The target is a hemerythrin-like domain-containing protein from Sorangium, or possibly one domain of it.

Target sequence: MKATQLLKGQHREAERLFDLALSTTGDVRGATDELTKHLLAHMLAEQVVLFPELLAIEPDLIGGACEEHTVTRFEIRRVVGTAPEDPSFKARLATLRELVTRHAEEEERDLLPRIEAELTEDTNERLGRQMLELFEALVAHSRRHHASSHAPLRTARAA

Starting minibinder: MDKDEEEDEFKQFRKRYKDFIKRRIKELIGLYNDVFGDDPDDDEELYEFLLRILERKFERLFK

Modelled complex:
Amino acid sequence: MKATQLLKGQHREAERLFDLALSTTGDVRGATDELTKHLLAHMLAEQVVLFPELLAIEPDLIGGACEEHTVTRFEIRRVVGTAPEDPSFKARLATLRELVTRHAEEEERDLLPRIEAELTEDTNERLGRQMLELFEALVAHSRRHHASSHAPLRTARAA
Amino acid sequence: MDKDEEEDEFKQFRKRYKDFIKRRIKELIGLYNDVFGDDPDDDEELYEFLLRILERKFERLFK
């Protein structure tokens, strides 16, 4: 699977996870945790595996993407630090959705075509495998903490 | 600016960008652990794992 195909698929899955977190009446915390796990694993795989490959080709796009990841990280922290019954929770989650949706659309419009044009298909497929392996390892790493039903939501440390 | 100065500036840019990415990785791991982890040793192991991948990639791409 090419990195460009993987990224599109992960963007669609993020949309599904947002729909679930915003619409569920039961385990809102669990739905939000699955979304957060996906977003963080997605961003880490991009920063570690993909972005270095593109730095020489599209330095301004990569710089912009990194800044957008920083803003997204800040809003994730605000969401996870907010109790689901807090009046601001849904607004913070909706804001996070807008940030992620815009970033994904810009990436699919501007970055993915450059990857398809400038990198060989073999390189695109190698990056896709490396990104998927890292993404899956990151998701698996978090499973130990989901087994604890008494683990409270942690607050982010001060910047 | 002559060729030697341009190469020095490019090397400095690469180093600053690698340091920038290292900071972003550390910040994302911190958030990851705040949501899913309660063991600070997991943060250090994950950071070292990701850093090793990043260092090898920079070595391959930017000699």

All structures and binding changes here are computed predictions, not experimental observations.

The first design gives the binder tyrosine in place of Arg24, methionine in place of Ile25, aspartate in place of Glu27 and aspartate in place of Asn33. Ile25 rests on target Val48 and Glu27 pairs with target Arg73; the others make only glancing contact. It scores far below the start, which remains the working design. No reliable binding pose emerges, so there are no contacts to explain why.

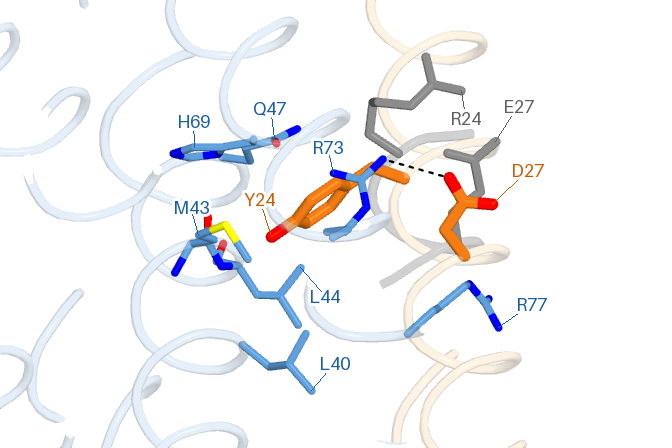
Tyrosine in place of Arg24 and aspartate in place of Glu27 near target Gln47 and Arg73, with old side chains gray, new ones orange and target residues blue. Here and below, any dashes link polar atoms that lie close in one sampled model; the text counts only contacts that most of the models share.

Next come phenylalanine in place of Tyr32, which lies against target Leu40 and hydrogen-bonds to the backbone of target Leu138 and Ser142, and isoleucine in place of Leu50, which touches target Leu44, Val48 and Leu134. Predicted binding is stronger, and both enter the working design. Phe32 packs against target Leu40, Leu138 and His141, while Ile50 keeps only Val48. Perhaps this largely nonpolar patch prefers a ring without a hydroxyl, though either mutation could be responsible.

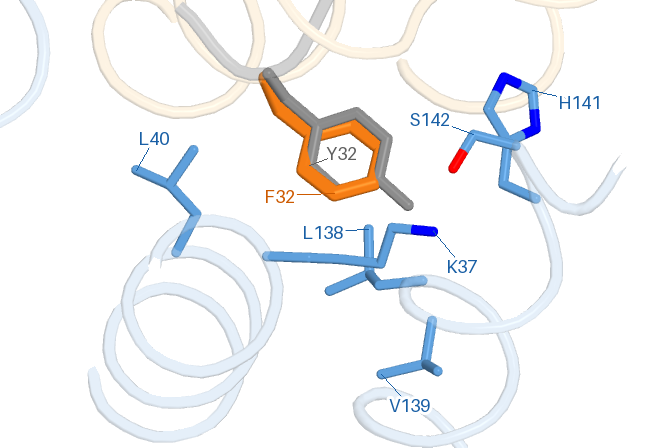
Phenylalanine in place of Tyr32, near target Leu40, Leu138 and His141.

The third design has glutamine in place of Ile21, isoleucine in place of Val35 and glutamate in place of Asp42. Only Val35 makes substantial contact, with target Val80. The set is predicted to be helpful and is carried forward. Ile35 stays on Val80, and Glu42 hydrogen-bonds to target His145, so the longer acid's reach may contribute.

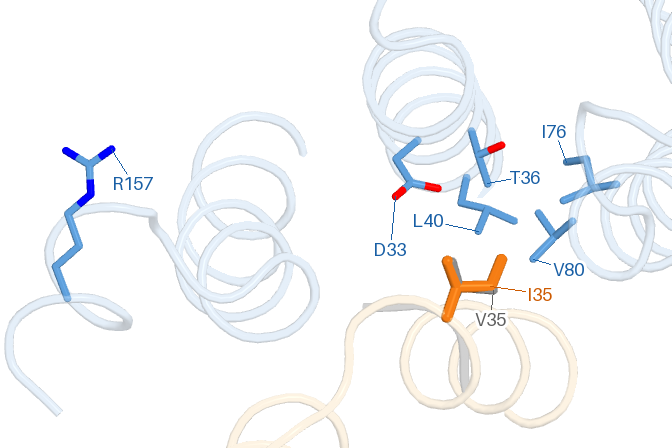
Isoleucine in place of Val35, near target Thr36 and Val80.

Now take glutamine in place of Arg24, phenylalanine in place of Leu28, alanine in place of Asp39 and phenylalanine in place of Leu61. Arg24 currently pairs with target Glu67, Leu28 sits among target Met43, Leu44, Gln47 and Arg73, Asp39 is peripheral, and Leu61 covers target Pro52 and Glu53. Predicted binding is much weaker. Gln24 trades the salt bridge for hydrogen bonds to target Thr70 and Arg73. Phe28 adds target Leu40, but neighboring binder residues lose contacts, which may signal crowding.

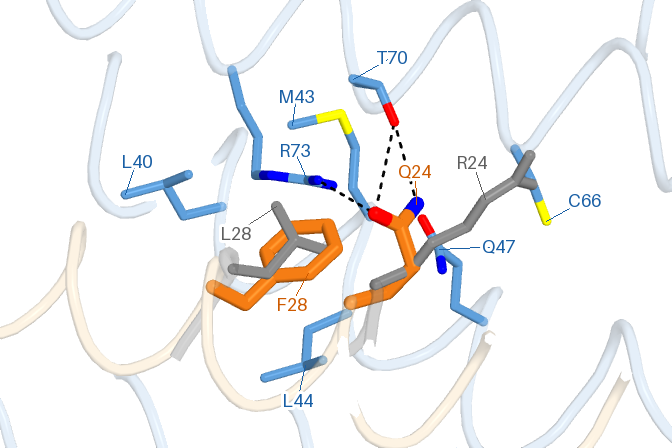
Phenylalanine in place of Leu28 and glutamine in place of Arg24, near target Leu44, Thr70 and Arg73.

The fifth design uses aspartate in place of Glu27, asparagine in place of Asp38 and lysine in place of Arg60. The old residues contact target Arg73, His145 and Glu53, respectively. This is predicted to be harmless, but is not adopted. Asp27 preserves the salt bridge, while the other two disengage, suggesting their contacts are dispensable.

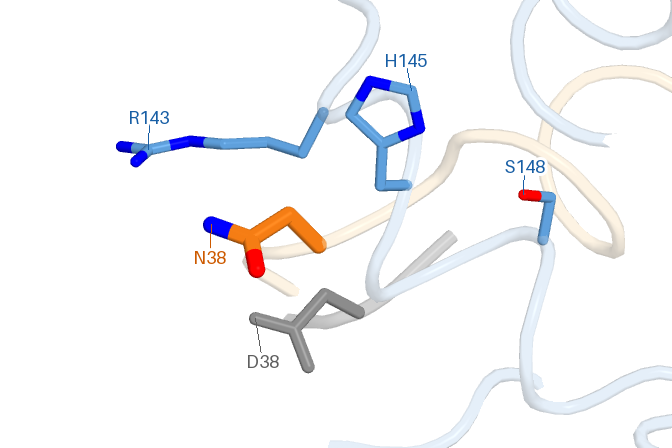
Asparagine in place of Asp38, near target His145.

On the binder's second helix go glutamate in place of Ile53, alanine in place of Leu54, tyrosine in place of Phe58 and alanine in place of Leu61. The first two old residues touch target Val48, the others target Pro52, with Leu61 also reaching target Glu53. The result scores above the working design and replaces it. Both alanines retain contact, though Glu53 of the binder only grazes Val48. Tyr58 packs against target Pro52 and Leu55 and hydrogen-bonds to the backbone of target Gln47, a plausible but unisolated source of the gain.

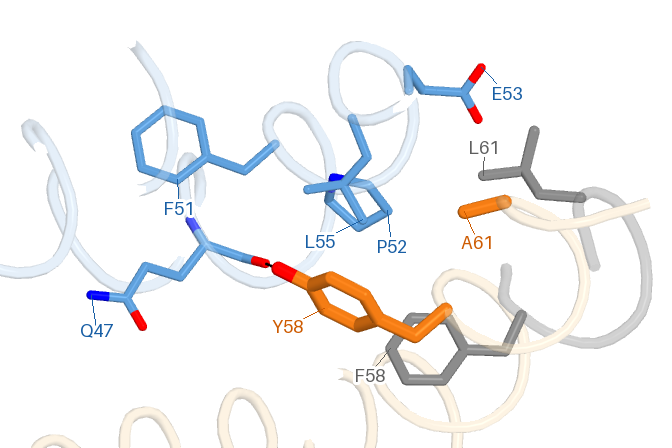
Tyrosine in place of Phe58 and alanine in place of Leu61, near target Gln47, Pro52 and Leu55.

The seventh design pairs valine in place of Asp38, on target His145, with phenylalanine in place of Leu46, on target His141. The combination is predicted to be harmful. Val38 keeps its contact and Phe46 spreads onto target Ala137 and Leu138, but binder Phe32 and Asp43 lose His141. The larger ring may displace its neighbors.

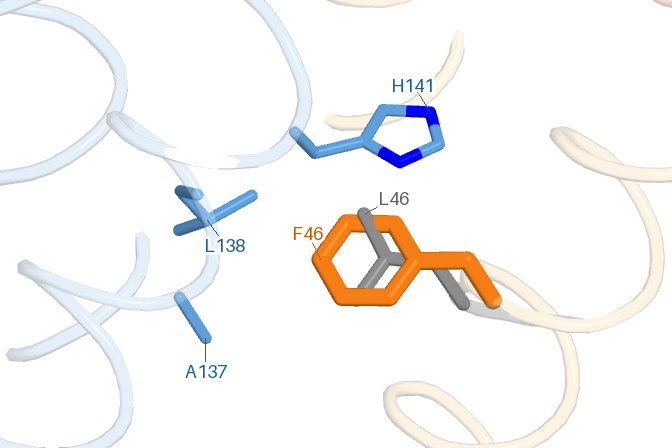
Phenylalanine in place of Leu46, near target Ala137, Leu138 and His141.

Then come glutamine in place of Ile35, asparagine in place of Asp38, lysine in place of Glu45 and arginine in place of Lys57. Ile35 and Asp38 touch target Val80 and His145, Glu45 has no lasting contact, and Lys57 binds target Glu53 and the backbone of target Val49. Predicted binding is essentially unchanged, so the working design stays. Arg57 exchanges those polar bonds for one to target Gln130, and Gln35 adds hydrogen bonds to target Asp33 and Thr36. Gains and losses may cancel.

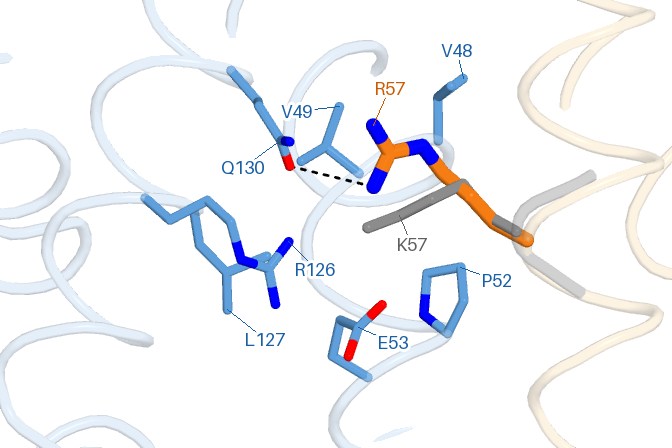
Arginine in place of Lys57, near target Val49, Glu53 and Gln130.

The ninth design carries tyrosine in place of Ile35, tyrosine in place of Phe36, glutamine in place of Asp38 and phenylalanine in place of Leu46. Phe36 lies across target Asp33, Thr36 and Lys37; the others touch target Val80, His145 and His141. It scores below the working design. Tyr36 and Gln38 form new hydrogen bonds, yet binder Phe32 again loses His141, casting further suspicion on Phe46.

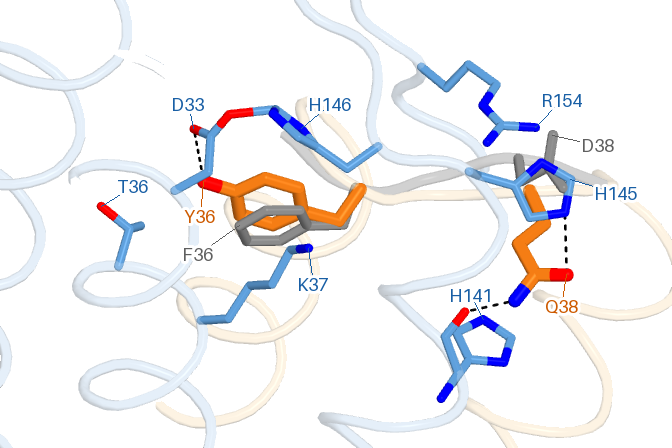
Tyrosine in place of Phe36 and glutamine in place of Asp38, near target Asp33, Lys37 and His145.

Consider methionine in place of Asn33, which has no stable partner, with glutamine in place of Ile35 and valine in place of Asp38, on target Val80 and His145. Predicted binding weakens. Val38 now also touches target His141, while binder Phe32 and Asp43 lose it and Ile50 loses target Leu138. That rearrangement may be the cost, but no single mutation can be blamed.

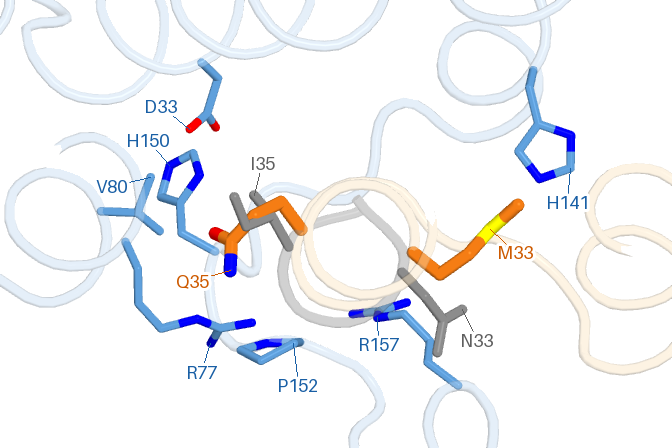
Glutamine in place of Ile35 and methionine in place of Asn33, near target Val80 and His141.

The eleventh design has leucine in place of Tyr17, alanine in place of Leu46 and arginine in place of Lys57, whose partners include target Leu55, His141 and Glu53, respectively. It scores level with the working design and is set aside. Leu17 only brushes Leu55, Ala46 loses contact, and Arg57 again finds target Gln130. Apparently neither 17 nor 46 needs a large side chain.

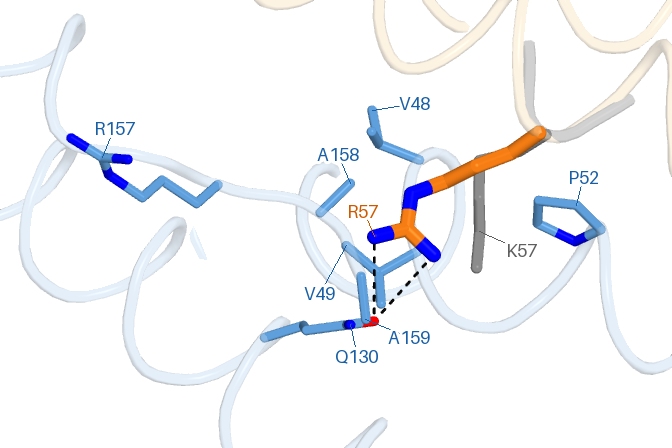
Arginine in place of Lys57, near target Val49, Pro52 and Gln130.

Next are aspartate in place of Glu27, glutamate in place of Asp34, aspartate in place of Glu42 and serine in place of Tyr47. The acids pair with target Arg73, Arg77 and Arg144, respectively; Tyr47 skims target His141. These mutations are predicted to be harmless, and none is kept. The first two bridges survive, with Glu34 also reaching target Arg157, while the third disappears. At 27 and 34, charge seems to matter more than length.

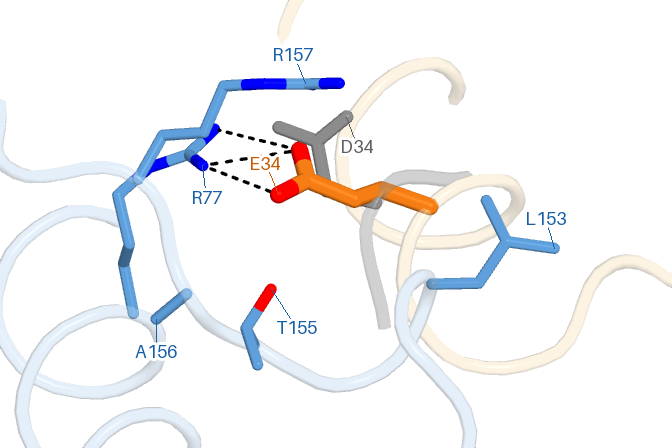
Glutamate in place of Asp34, near target Arg77 and Arg157.

The thirteenth design combines valine in place of Asp38, on target His145, with arginine in place of Lys57, paired with target Glu53. Predicted binding holds steady, and the working design stands. Val38 keeps His145 and Arg57 bonds to target Gln130. Since valine is tolerated here, Phe46 looks the likelier problem in the seventh design. Binder Phe32 loses target His141 here too, so that loss alone cannot explain the earlier setbacks.

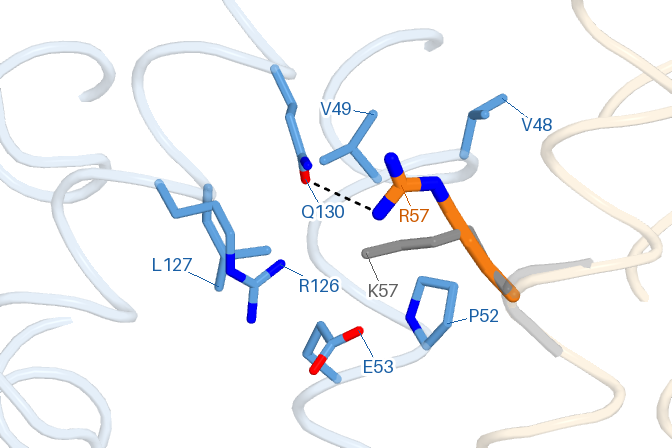
Arginine in place of Lys57, near target Glu53, Arg126 and Gln130.

Now come tryptophan in place of Tyr17, on target Leu55, glutamine in place of Phe36, on target Asp33, Thr36 and Lys37, and leucine in place of Gly37, an unengaged loop residue. The design scores far below the working one. Trp17 adds target Ile62, but Gln36 abandons all three partners for target Ser142. Lost ring packing probably hurts, and replacing glycine may also strain the loop.

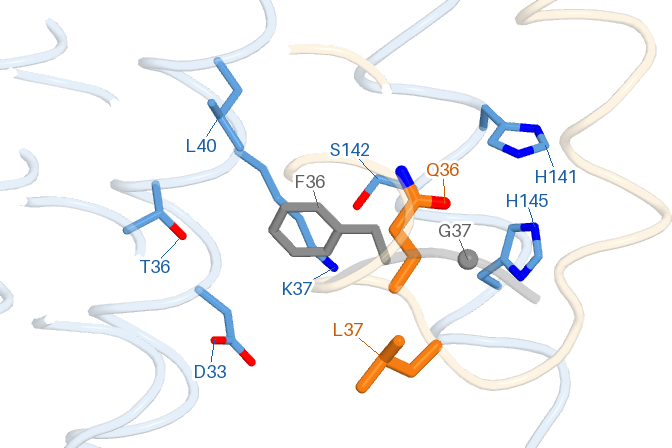
Glutamine in place of Phe36 and leucine in place of Gly37, near target Thr36, Lys37 and Ser142.

The fifteenth design takes valine in place of Arg24, paired with target Glu67, phenylalanine in place of Ala54, on target Val48, and aspartate in place of Tyr58, bonded to target Gln47. This is predicted to be harmful. Val24 shifts to Gln47 and Asp58 disengages. Phe54 adds target Pro52, apparently too little to repay the lost salt bridge and tyrosine contacts.

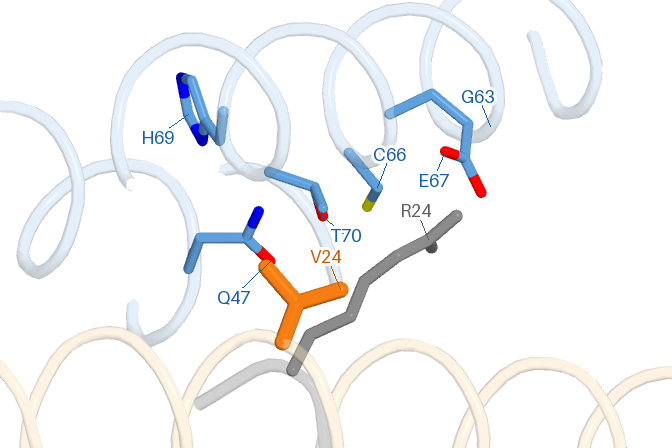
Valine in place of Arg24, near target Gln47, Cys66 and Glu67.

Another design puts tyrosine in place of Leu31, which nestles among target Leu40, Arg73, Ile76 and Arg77, and leucine in place of Ile50, now against target Leu134 and Leu138. Predicted binding is far weaker. No dependable pose is found, but earlier designs accommodated Leu50, so the likelier culprit is a tyrosine too bulky for the pocket.

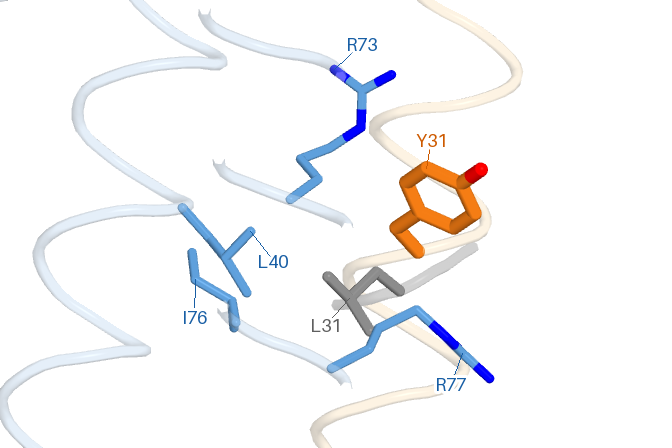
Tyrosine in place of Leu31, near target Leu40, Arg73, Ile76 and Arg77.

The seventeenth design has glutamine in place of Leu31, in that same pocket, and tyrosine in place of Phe36, across target Asp33, Thr36 and Lys37. The pair is predicted to be very harmful. Both form hydrogen bonds, Gln31 to target Arg73 and Tyr36 to Thr36 and Lys37, but position 31 loses target Leu40 and Ile76. Polar bonds seem a poor substitute for that nonpolar packing, though Tyr36 may share the blame.

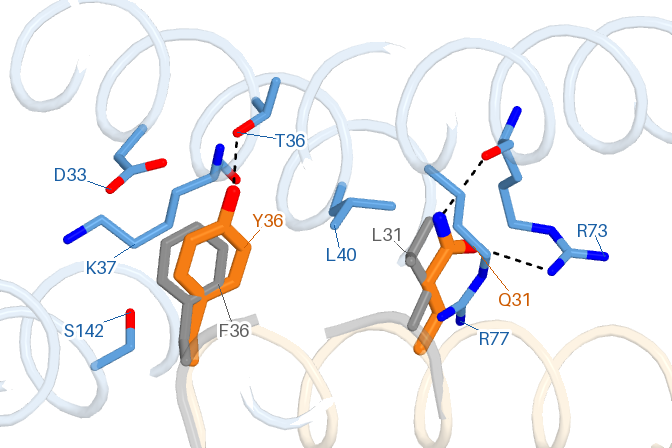
Tyrosine in place of Phe36 and glutamine in place of Leu31, near target Thr36, Leu40 and Arg73.

The best overall is the sixth design, which includes the mutations of the second and third. It scores far above the start, with a confidently predicted interface.

Final sequence: MDKDEEEDEFKQFRKRYKDFQKRRIKELIGLFNDIFGDDPDEDEELYEFILREAERKYERAFK

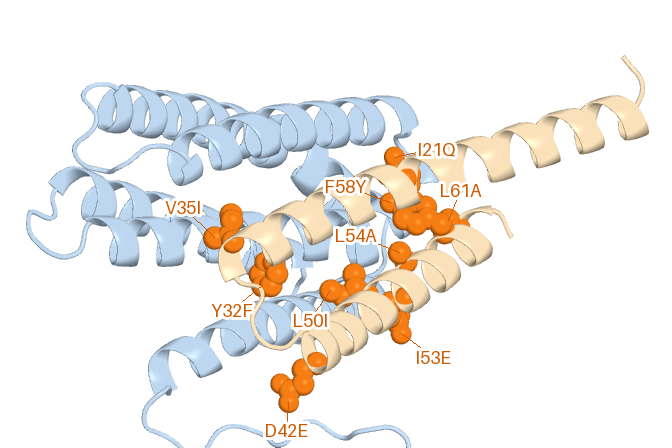
The final complex, with the target pale blue, the binder pale orange and side chains that differ from the start as orange spheres.

The predictions favor a closely fitted nonpolar face on the binder's first helix: leucines at 28 and 31 and phenylalanines at 32 and 36, covering the target around Thr36, Leu40, Leu44 and Ile76. Alongside it, they favor arginine at 24 for target Glu67 and acids of either length at 27 and 34 for target Arg73 and Arg77. On the second helix, the favored pattern is isoleucine at 50 against target Leu134 and Leu138, lysine or arginine at 57, and tyrosine at 58 reaching the backbone of target Gln47, with alanine sufficient at 54 and 61.

Because the mutations came in groups, these assignments are inferences. The predictions argue against rings at 28, 31 and 46, polar substitutions at 31 and 36, and removing Arg24 or Tyr58. Extra contacts alone do not ensure stronger predicted binding.